Engineer: The target is a putative nucleic acid-binding protein from Chromatiaceae, containing a PIN domain: MKPSAFVDTGYWIALLDGRDQYHRVAKELLPRLLGSYRVVLSEFVLFETLTYLNCSVGRHDLAVRFLDKVAAGRFDIVEVGQPVKAQALALFRQYADKDFSVTDCCSFVVMRDAGIGCFAGFDAHFEQMGCVSLLKRS

The starting nanobody, numbered sequentially along its chain, is: QVQLVETGGGLVQPGGSLRLSCTASGFTFSKSIMTWYRQAPGKQRELVAVIVVSSGETNYTDSVRGRFTISRDNTKNMVYLQMNSLKPEDTAVYYCNVMLSSSWGQGTQVTVSS

Folding the sequences together gives this model.
Amino acid sequence: MKPSAFVDTGYWIALLDGRDQYHRVAKELLPRLLGSYRVVLSEFVLFETLTYLNCSVGRHDLAVRFLDKVAAGRFDIVEVGQPVKAQALALFRQYADKDFSVTDCCSFVVMRDAGIGCFAGFDAHFEQMGCVSLLKRS
Amino acid sequence: QVQLVETGGGLVQPGGSLRLSCTASGFTFSKSIMTWYRQAPGKQRELVAVIVVSSGETNYTDSVRGRFTISRDNTKNMVYLQMNSLKPEDTAVYYCNVMLSSSWGQGTQVTVSS
């Protein structure tokens, strides 16, 4: 049984955009990520990634490529329903001194609820909240 | 409310061992993700080890992998950190916490020196 890993928006962008400063690091992790873990992301991470690739990176082709990978059924996409949204918004209100996005707060709730203690991404907020980065493991 | 009590710290020589304990309350332990952190003087608190209490799955930072072991006892709502092959660089105050909590215990001091 493979353990689960939560994969954040920053990892997907770094993996797919060859100009991203973390592209090489993201590519180097990919074989271990896919080979050793069940890959999990929330639907908010999915939508944030697609929007960023298309609108901020300006690469519709990369967004479609990501969407095609998701459609192939290789990743577990967690629906962000009302119970998760409510808890995420409560976290958002609670951590007024942090730069947490609402997407980050949803990710934290999803990880706790699914029993996922590690992530792939570059956002220090996940480590601040008690998750181990796969990029800091060999 | 979340309450965390860390014990088991002390002074040890390089190469020695210590076992830290964390007593936790104020949340459903069996469904939690528990983490050990450490903070050396003048540095930011850093993550050391994580355990998913329900499954027993563990993860470690590279600096402690192979030397430290996180474990839990579901019947006592306790988490442990077995620290072997201790180095001076491991000197810090060690804290446990539960994922998403902003509450902290007092921590337990670990000092590794000859």

Analyst: All structures and binding effects here come from a prediction model, not from laboratory measurement.

Engineer: The first trial mutates the binder's Asn59 to Leu, in CDR2. What happens?

Analyst: Predicted binding is stronger, making this the running best. Asn59 lay against the target's Cys118 and Val132. Leucine keeps those contacts and adds Gly117 and Arg137, although binder Glu57 loses its contact with target Pro3. A nonpolar side chain probably suits this greasy patch better than an amide.

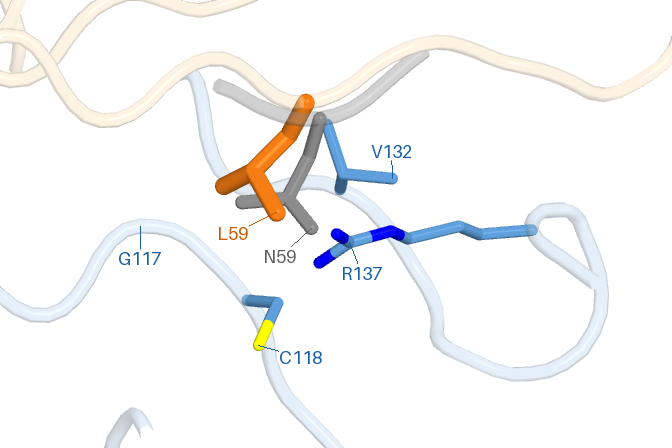
Asn59 to Leu beside Gly117, Cys118, Val132 and Arg137, with the old side chain gray, the new one orange and target residues blue. Each close-up shows one of several predicted models, with close polar atoms joined by dashes; the text follows the consensus of the predictions, so the two can differ.

Engineer: What about Thr58 to Ala in CDR2, with Ser102 to Lys in CDR3?

Analyst: The pair ranks better and is carried forward. Thr58 only grazed target Arg137, and alanine makes no consistent contact. Ser102 touched target Tyr95 and hydrogen-bonded to it through the backbone. Lysine lies along Gln94 and Tyr95, bonds to Gln94's backbone and forms a salt bridge with Asp97, while binder Leu100 loses its bond to Tyr95. The charge pairing is a plausible benefit, but neither mutation is isolated.

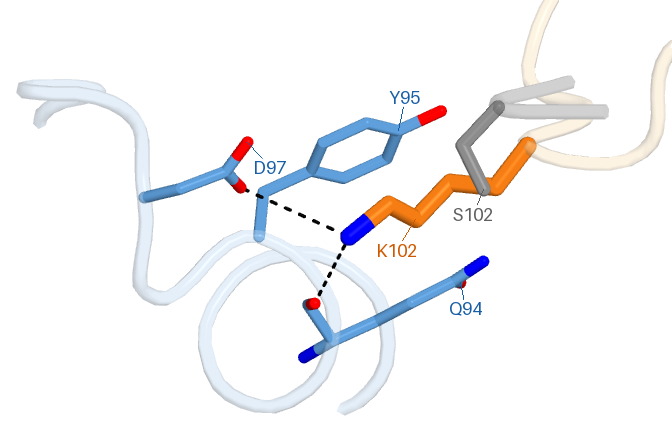
Ser102 to Lys, with target Gln94, Tyr95 and Asp97.

Engineer: Next are Val50 to Ser in CDR2 and Ser101 to Ile in CDR3.

Analyst: They are predicted to improve binding, and both stay. Position 50 trades nonpolar contact with target Val132 for a hydrogen bond to the backbone of Gly130. Position 101 only brushes target Tyr95 either way. The new bond may be what helps, though isoleucine could contribute.

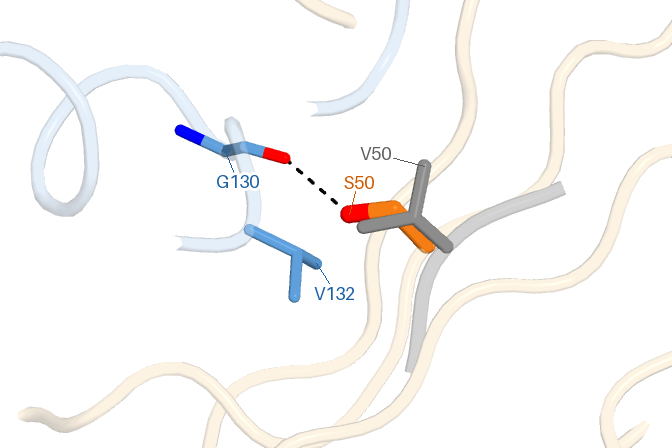
Val50 to Ser, with target Gly130 and Val132.

Engineer: How does Thr35 to Ile in CDR1 fare alongside Leu59 to Val?

Analyst: It scores far below the running best and is dropped. Thr35 sat against target Gly130, and Leu59 covered Gly117, Cys118 and Val132. The variant has no reliable placement on the target, so crowding by isoleucine and the shorter reach of valine are only guesses.

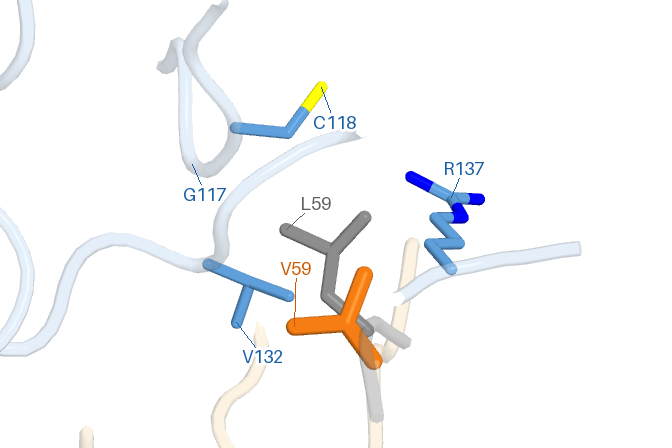
Leu59 to Val, with target Gly117, Cys118, Val132 and Arg137.

Engineer: And Ile33 to Val in CDR1, with Val52 to Ser in CDR2?

Analyst: Predicted binding is much weaker, so neither is kept. Both original residues rest against target Gly115, whose lack of a side chain lets nonpolar groups approach the backbone. Shrinking them might leave a gap, but the model cannot settle on a complex.

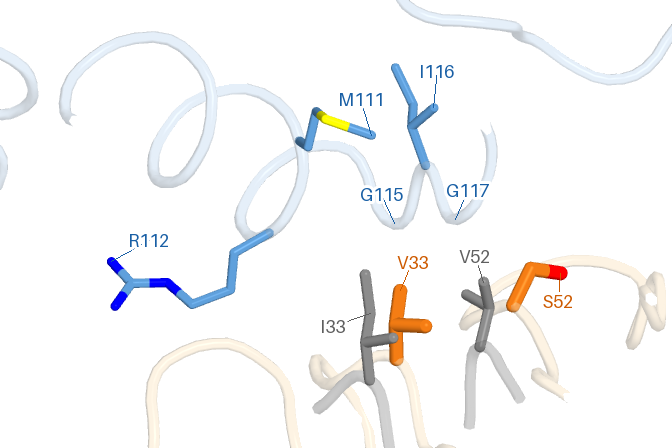
Ile33 to Val and Val52 to Ser, near target Arg112, Gly115 and Ile116.

Engineer: Suppose CDR3 takes Met99 to Asp and Lys102 to Leu.

Analyst: The calculation strongly disfavors that, and the running best stands. Met99 nestled against the target's Phe108, Arg112 and Cys131. Aspartate would put a charge in that largely nonpolar setting, and leucine cannot pair with target Asp97. Either could hurt, and no trustworthy structure emerges to distinguish them.

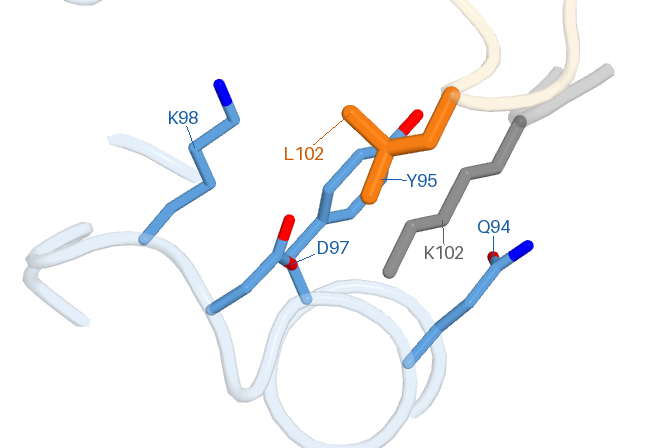
Lys102 to Leu, laid onto the earlier design's pose, with target Gln94, Tyr95 and Asp97.

Engineer: What of Met99 to Phe with Lys102 to Thr?

Analyst: That ranks far worse and is discarded, again without a dependable binding arrangement. Phenylalanine is nonpolar but bulkier and stiffer than methionine, so it may fit poorly beside target Phe108. Yet this trial also removes the lysine's charge, which could account for both results.

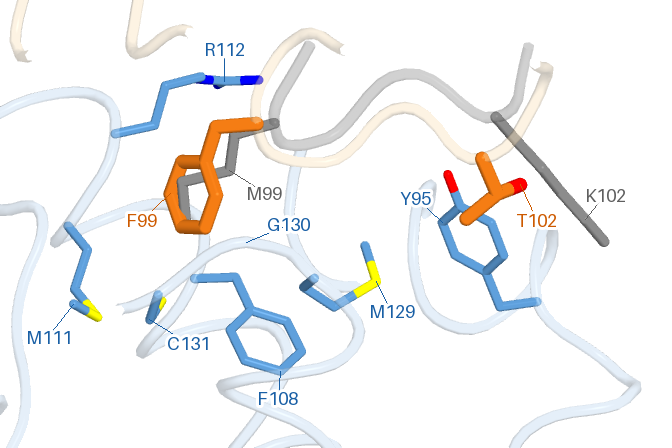
Met99 to Phe and Lys102 to Thr, with target Tyr95, Phe108, Arg112 and Cys131.

Engineer: Now take Ile33 to Leu and Val52 to Tyr.

Analyst: These are predicted to impair binding severely and are set aside. The docking is too uncertain to say what replaces the contacts with target Gly115. Since the smaller pair also fared badly, this spot may need a close match of shape.

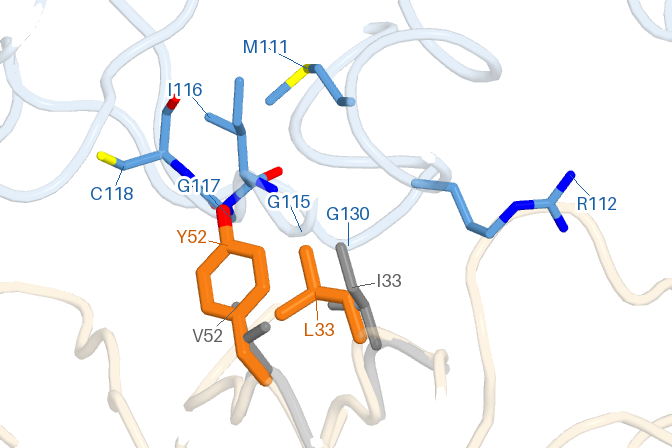
Ile33 to Leu and Val52 to Tyr, laid onto the earlier design's pose, near target Arg112, Gly115 and Gly117.

Engineer: How about Lys31 to Thr in CDR1, with Ser50 to Thr?

Analyst: This scores above the running best and replaces it. Position 31 only skims target Arg112, before and after. Thr50 retains the hydrogen bond to the target's Gly130 backbone, while binder Thr35 gains one there too and framework Leu47 regains contact with target Cys131. The added methyl may steady this region, or removing a positive charge near Arg112 may help.

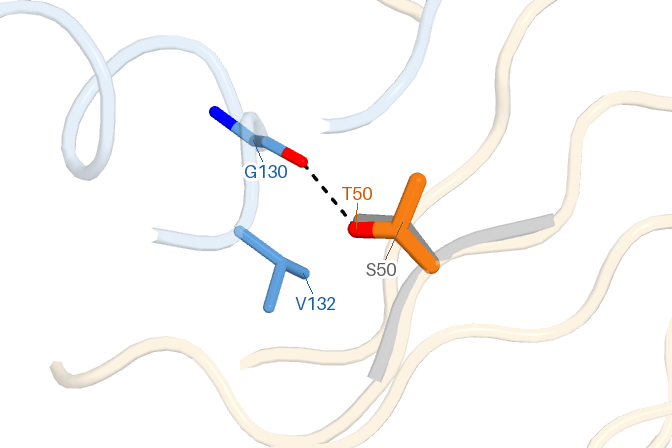
Ser50 to Thr, with target Gly130 and Val132.

Engineer: What follows from Leu59 to Phe plus Leu100 to Ala in CDR3?

Analyst: Much weaker predicted binding, so both leucines remain. Phe59 touches the same target residues as leucine. Leu100 contacted the target's Leu91, Phe108, Val109 and Arg112, but alanine reaches only Leu91 and Arg112. Binder Met99 also leaves Phe108, gaining Met111 and Met129. Lost nonpolar packing around position 100 is the likelier cause, though phenylalanine may share the blame.

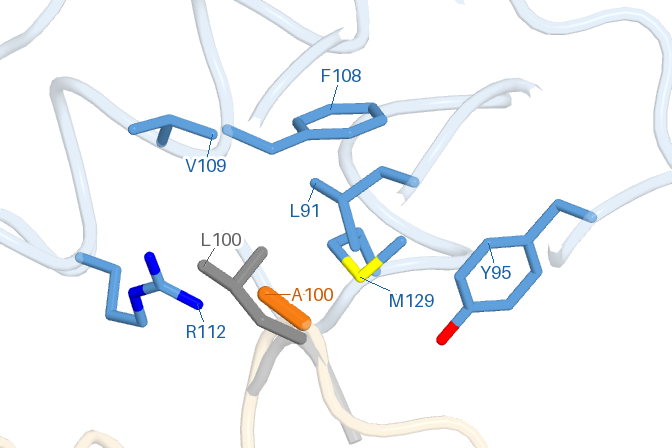
Leu100 to Ala, with target Leu91, Phe108, Val109 and Arg112.

Engineer: And Leu59 to Ile by itself?

Analyst: It ranks worse and is not adopted. Isoleucine keeps target Gly117 and Val132 and reaches Arg137, but loses Cys118. Binder Tyr37 and Asp62 gain hydrogen bonds to target Glu127 and Lys136, while binder Arg65 loses its packing against Arg137. The two side chains are isomers, so branching next to the backbone probably fits this patch less well.

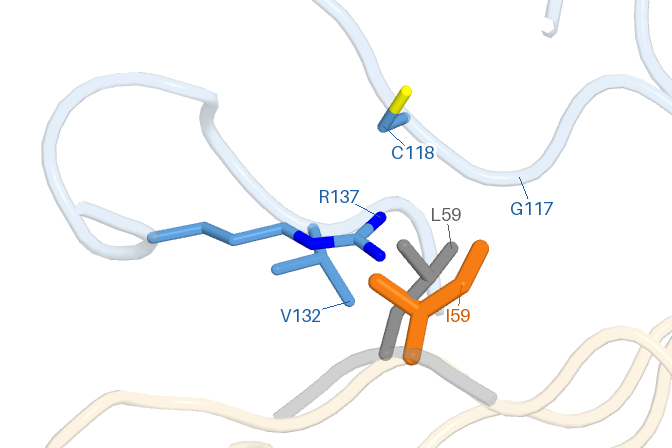
Leu59 to Ile, with target Gly117, Cys118, Val132 and Arg137.

Engineer: What happens with Thr35 to Gly and Leu59 to Val?

Analyst: They score far below the running best, which stays. Glycine removes Thr35's side chain from target Gly130, and valine offers less surface to Cys118 and Val132. No credible complex is predicted. Both mutations at 35 came with Val59, so their own effects are unknown.

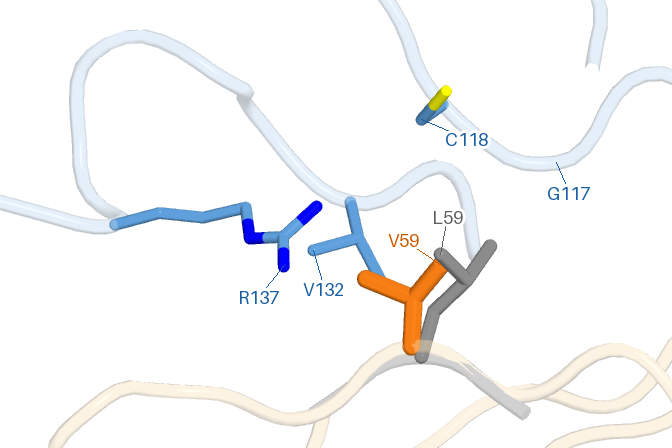
Leu59 to Val, laid onto the earlier design's pose, with target Gly117, Cys118, Val132 and Arg137.

Engineer: Consider Leu59 to Met with Leu100 to Gly.

Analyst: The pair is heavily disfavored by the calculation and left behind. Methionine preserves leucine's target contacts and adds Arg137, which also forms a salt bridge with binder Glu57. Gly100, however, makes only fleeting contacts, and both it and binder Met99 lose target Phe108. As with alanine, emptying this nonpolar site is the probable cost.

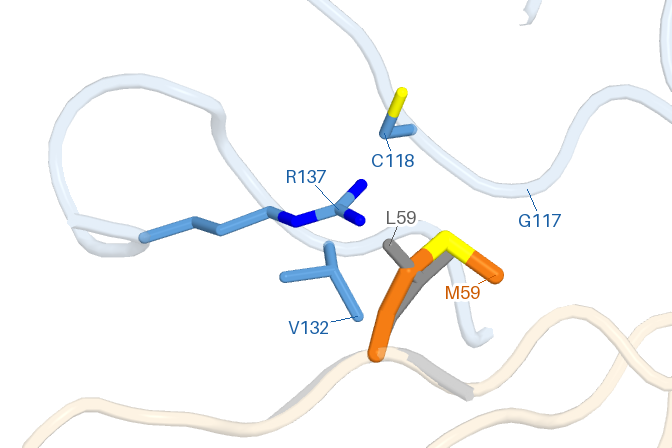
Leu59 to Met, with target Gly117, Cys118, Val132 and Arg137.

Engineer: What about Thr50 to Asn and Glu57 to Leu, both in CDR2?

Analyst: Predicted binding is weaker, so nothing is carried forward. Asn50 bonds to the target backbone at Gly117 as well as Gly130, but binder Thr35 loses its bond to Gly130 and Leu47 leaves target Glu127. Position 57 stays on the fringe of target Pro3. Disturbing the neighbors may outweigh the added bond, though Leu57's part is unresolved.

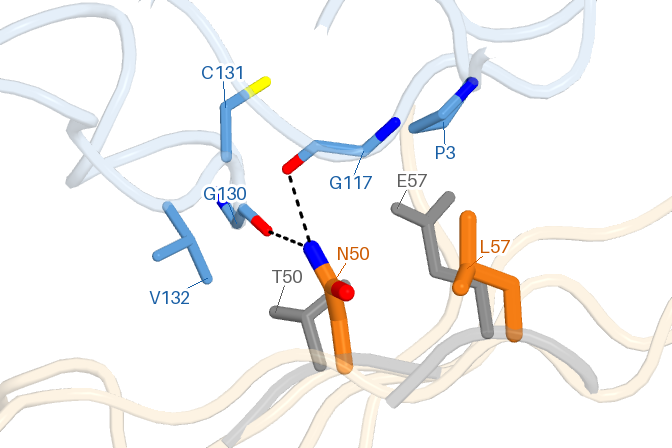
Thr50 to Asn and Glu57 to Leu, with target Pro3, Gly117 and Gly130.

Engineer: And Leu59 to Asn with Lys102 to Ser?

Analyst: That ranks far worse and is rejected, with no convincing placement. Restoring these starting residues removes the leucine from the target's Cys118 and Val132 patch and the charge facing Asp97. Losing both plausibly explains the drop.

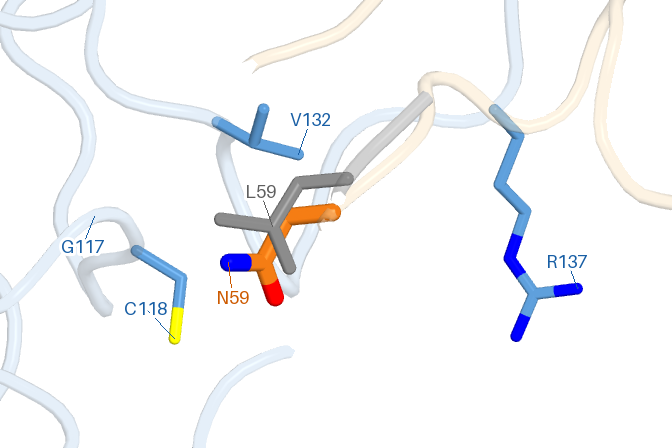
Leu59 to Asn, with target Gly117, Cys118, Val132 and Arg137.

Engineer: Which design is best overall?

Analyst: The one from the ninth trial, which ranks far better than the start and has a confidently predicted interface. It carries Lys31 to Thr, Val50 to Thr, Thr58 to Ala, Asn59 to Leu, Ser101 to Ile and Ser102 to Lys.

Its sequence is: QVQLVETGGGLVQPGGSLRLSCTASGFTFSTSIMTWYRQAPGKQRELVATIVVSSGEALYTDSVRGRFTISRDNTKNMVYLQMNSLKPEDTAVYYCNVMLIKSWGQGTQVTVSS

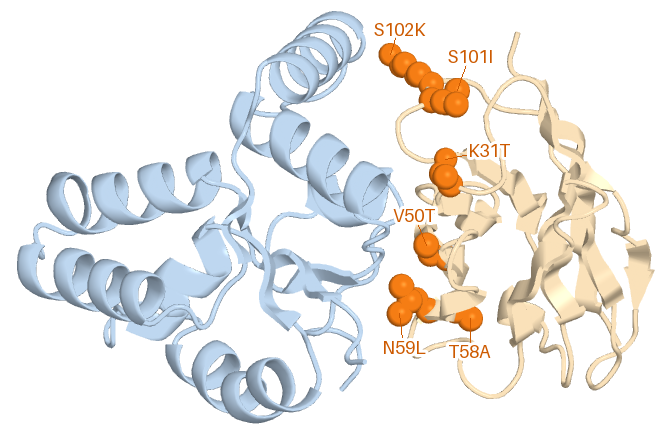
The whole final complex, with the target pale blue, the binder pale orange and side chains that differ from the start as orange spheres.

Engineer: What does this target want from a binder?

Analyst: The predictions favor nonpolar packing supported by well-placed polar contacts. Binder Leu59 suits the target's Gly117, Cys118 and Val132, and is the only choice supported by single mutations. Met99 and Leu100 cover the region around target Phe108, while Ile33 and Val52 fit against Gly115. Small hydroxyl side chains at 35 and 50 suit the backbone of target Gly130, and a long positive one at 102 suits Asp97. Framework Tyr37, Leu47 and Asp62 also make contacts but go untested.

The calculations argue against isoleucine at 59 and, with the caution that these mutations came in pairs, against shrinking Leu100, removing the charge at 102, or reshaping positions 33, 35, 52 and 99.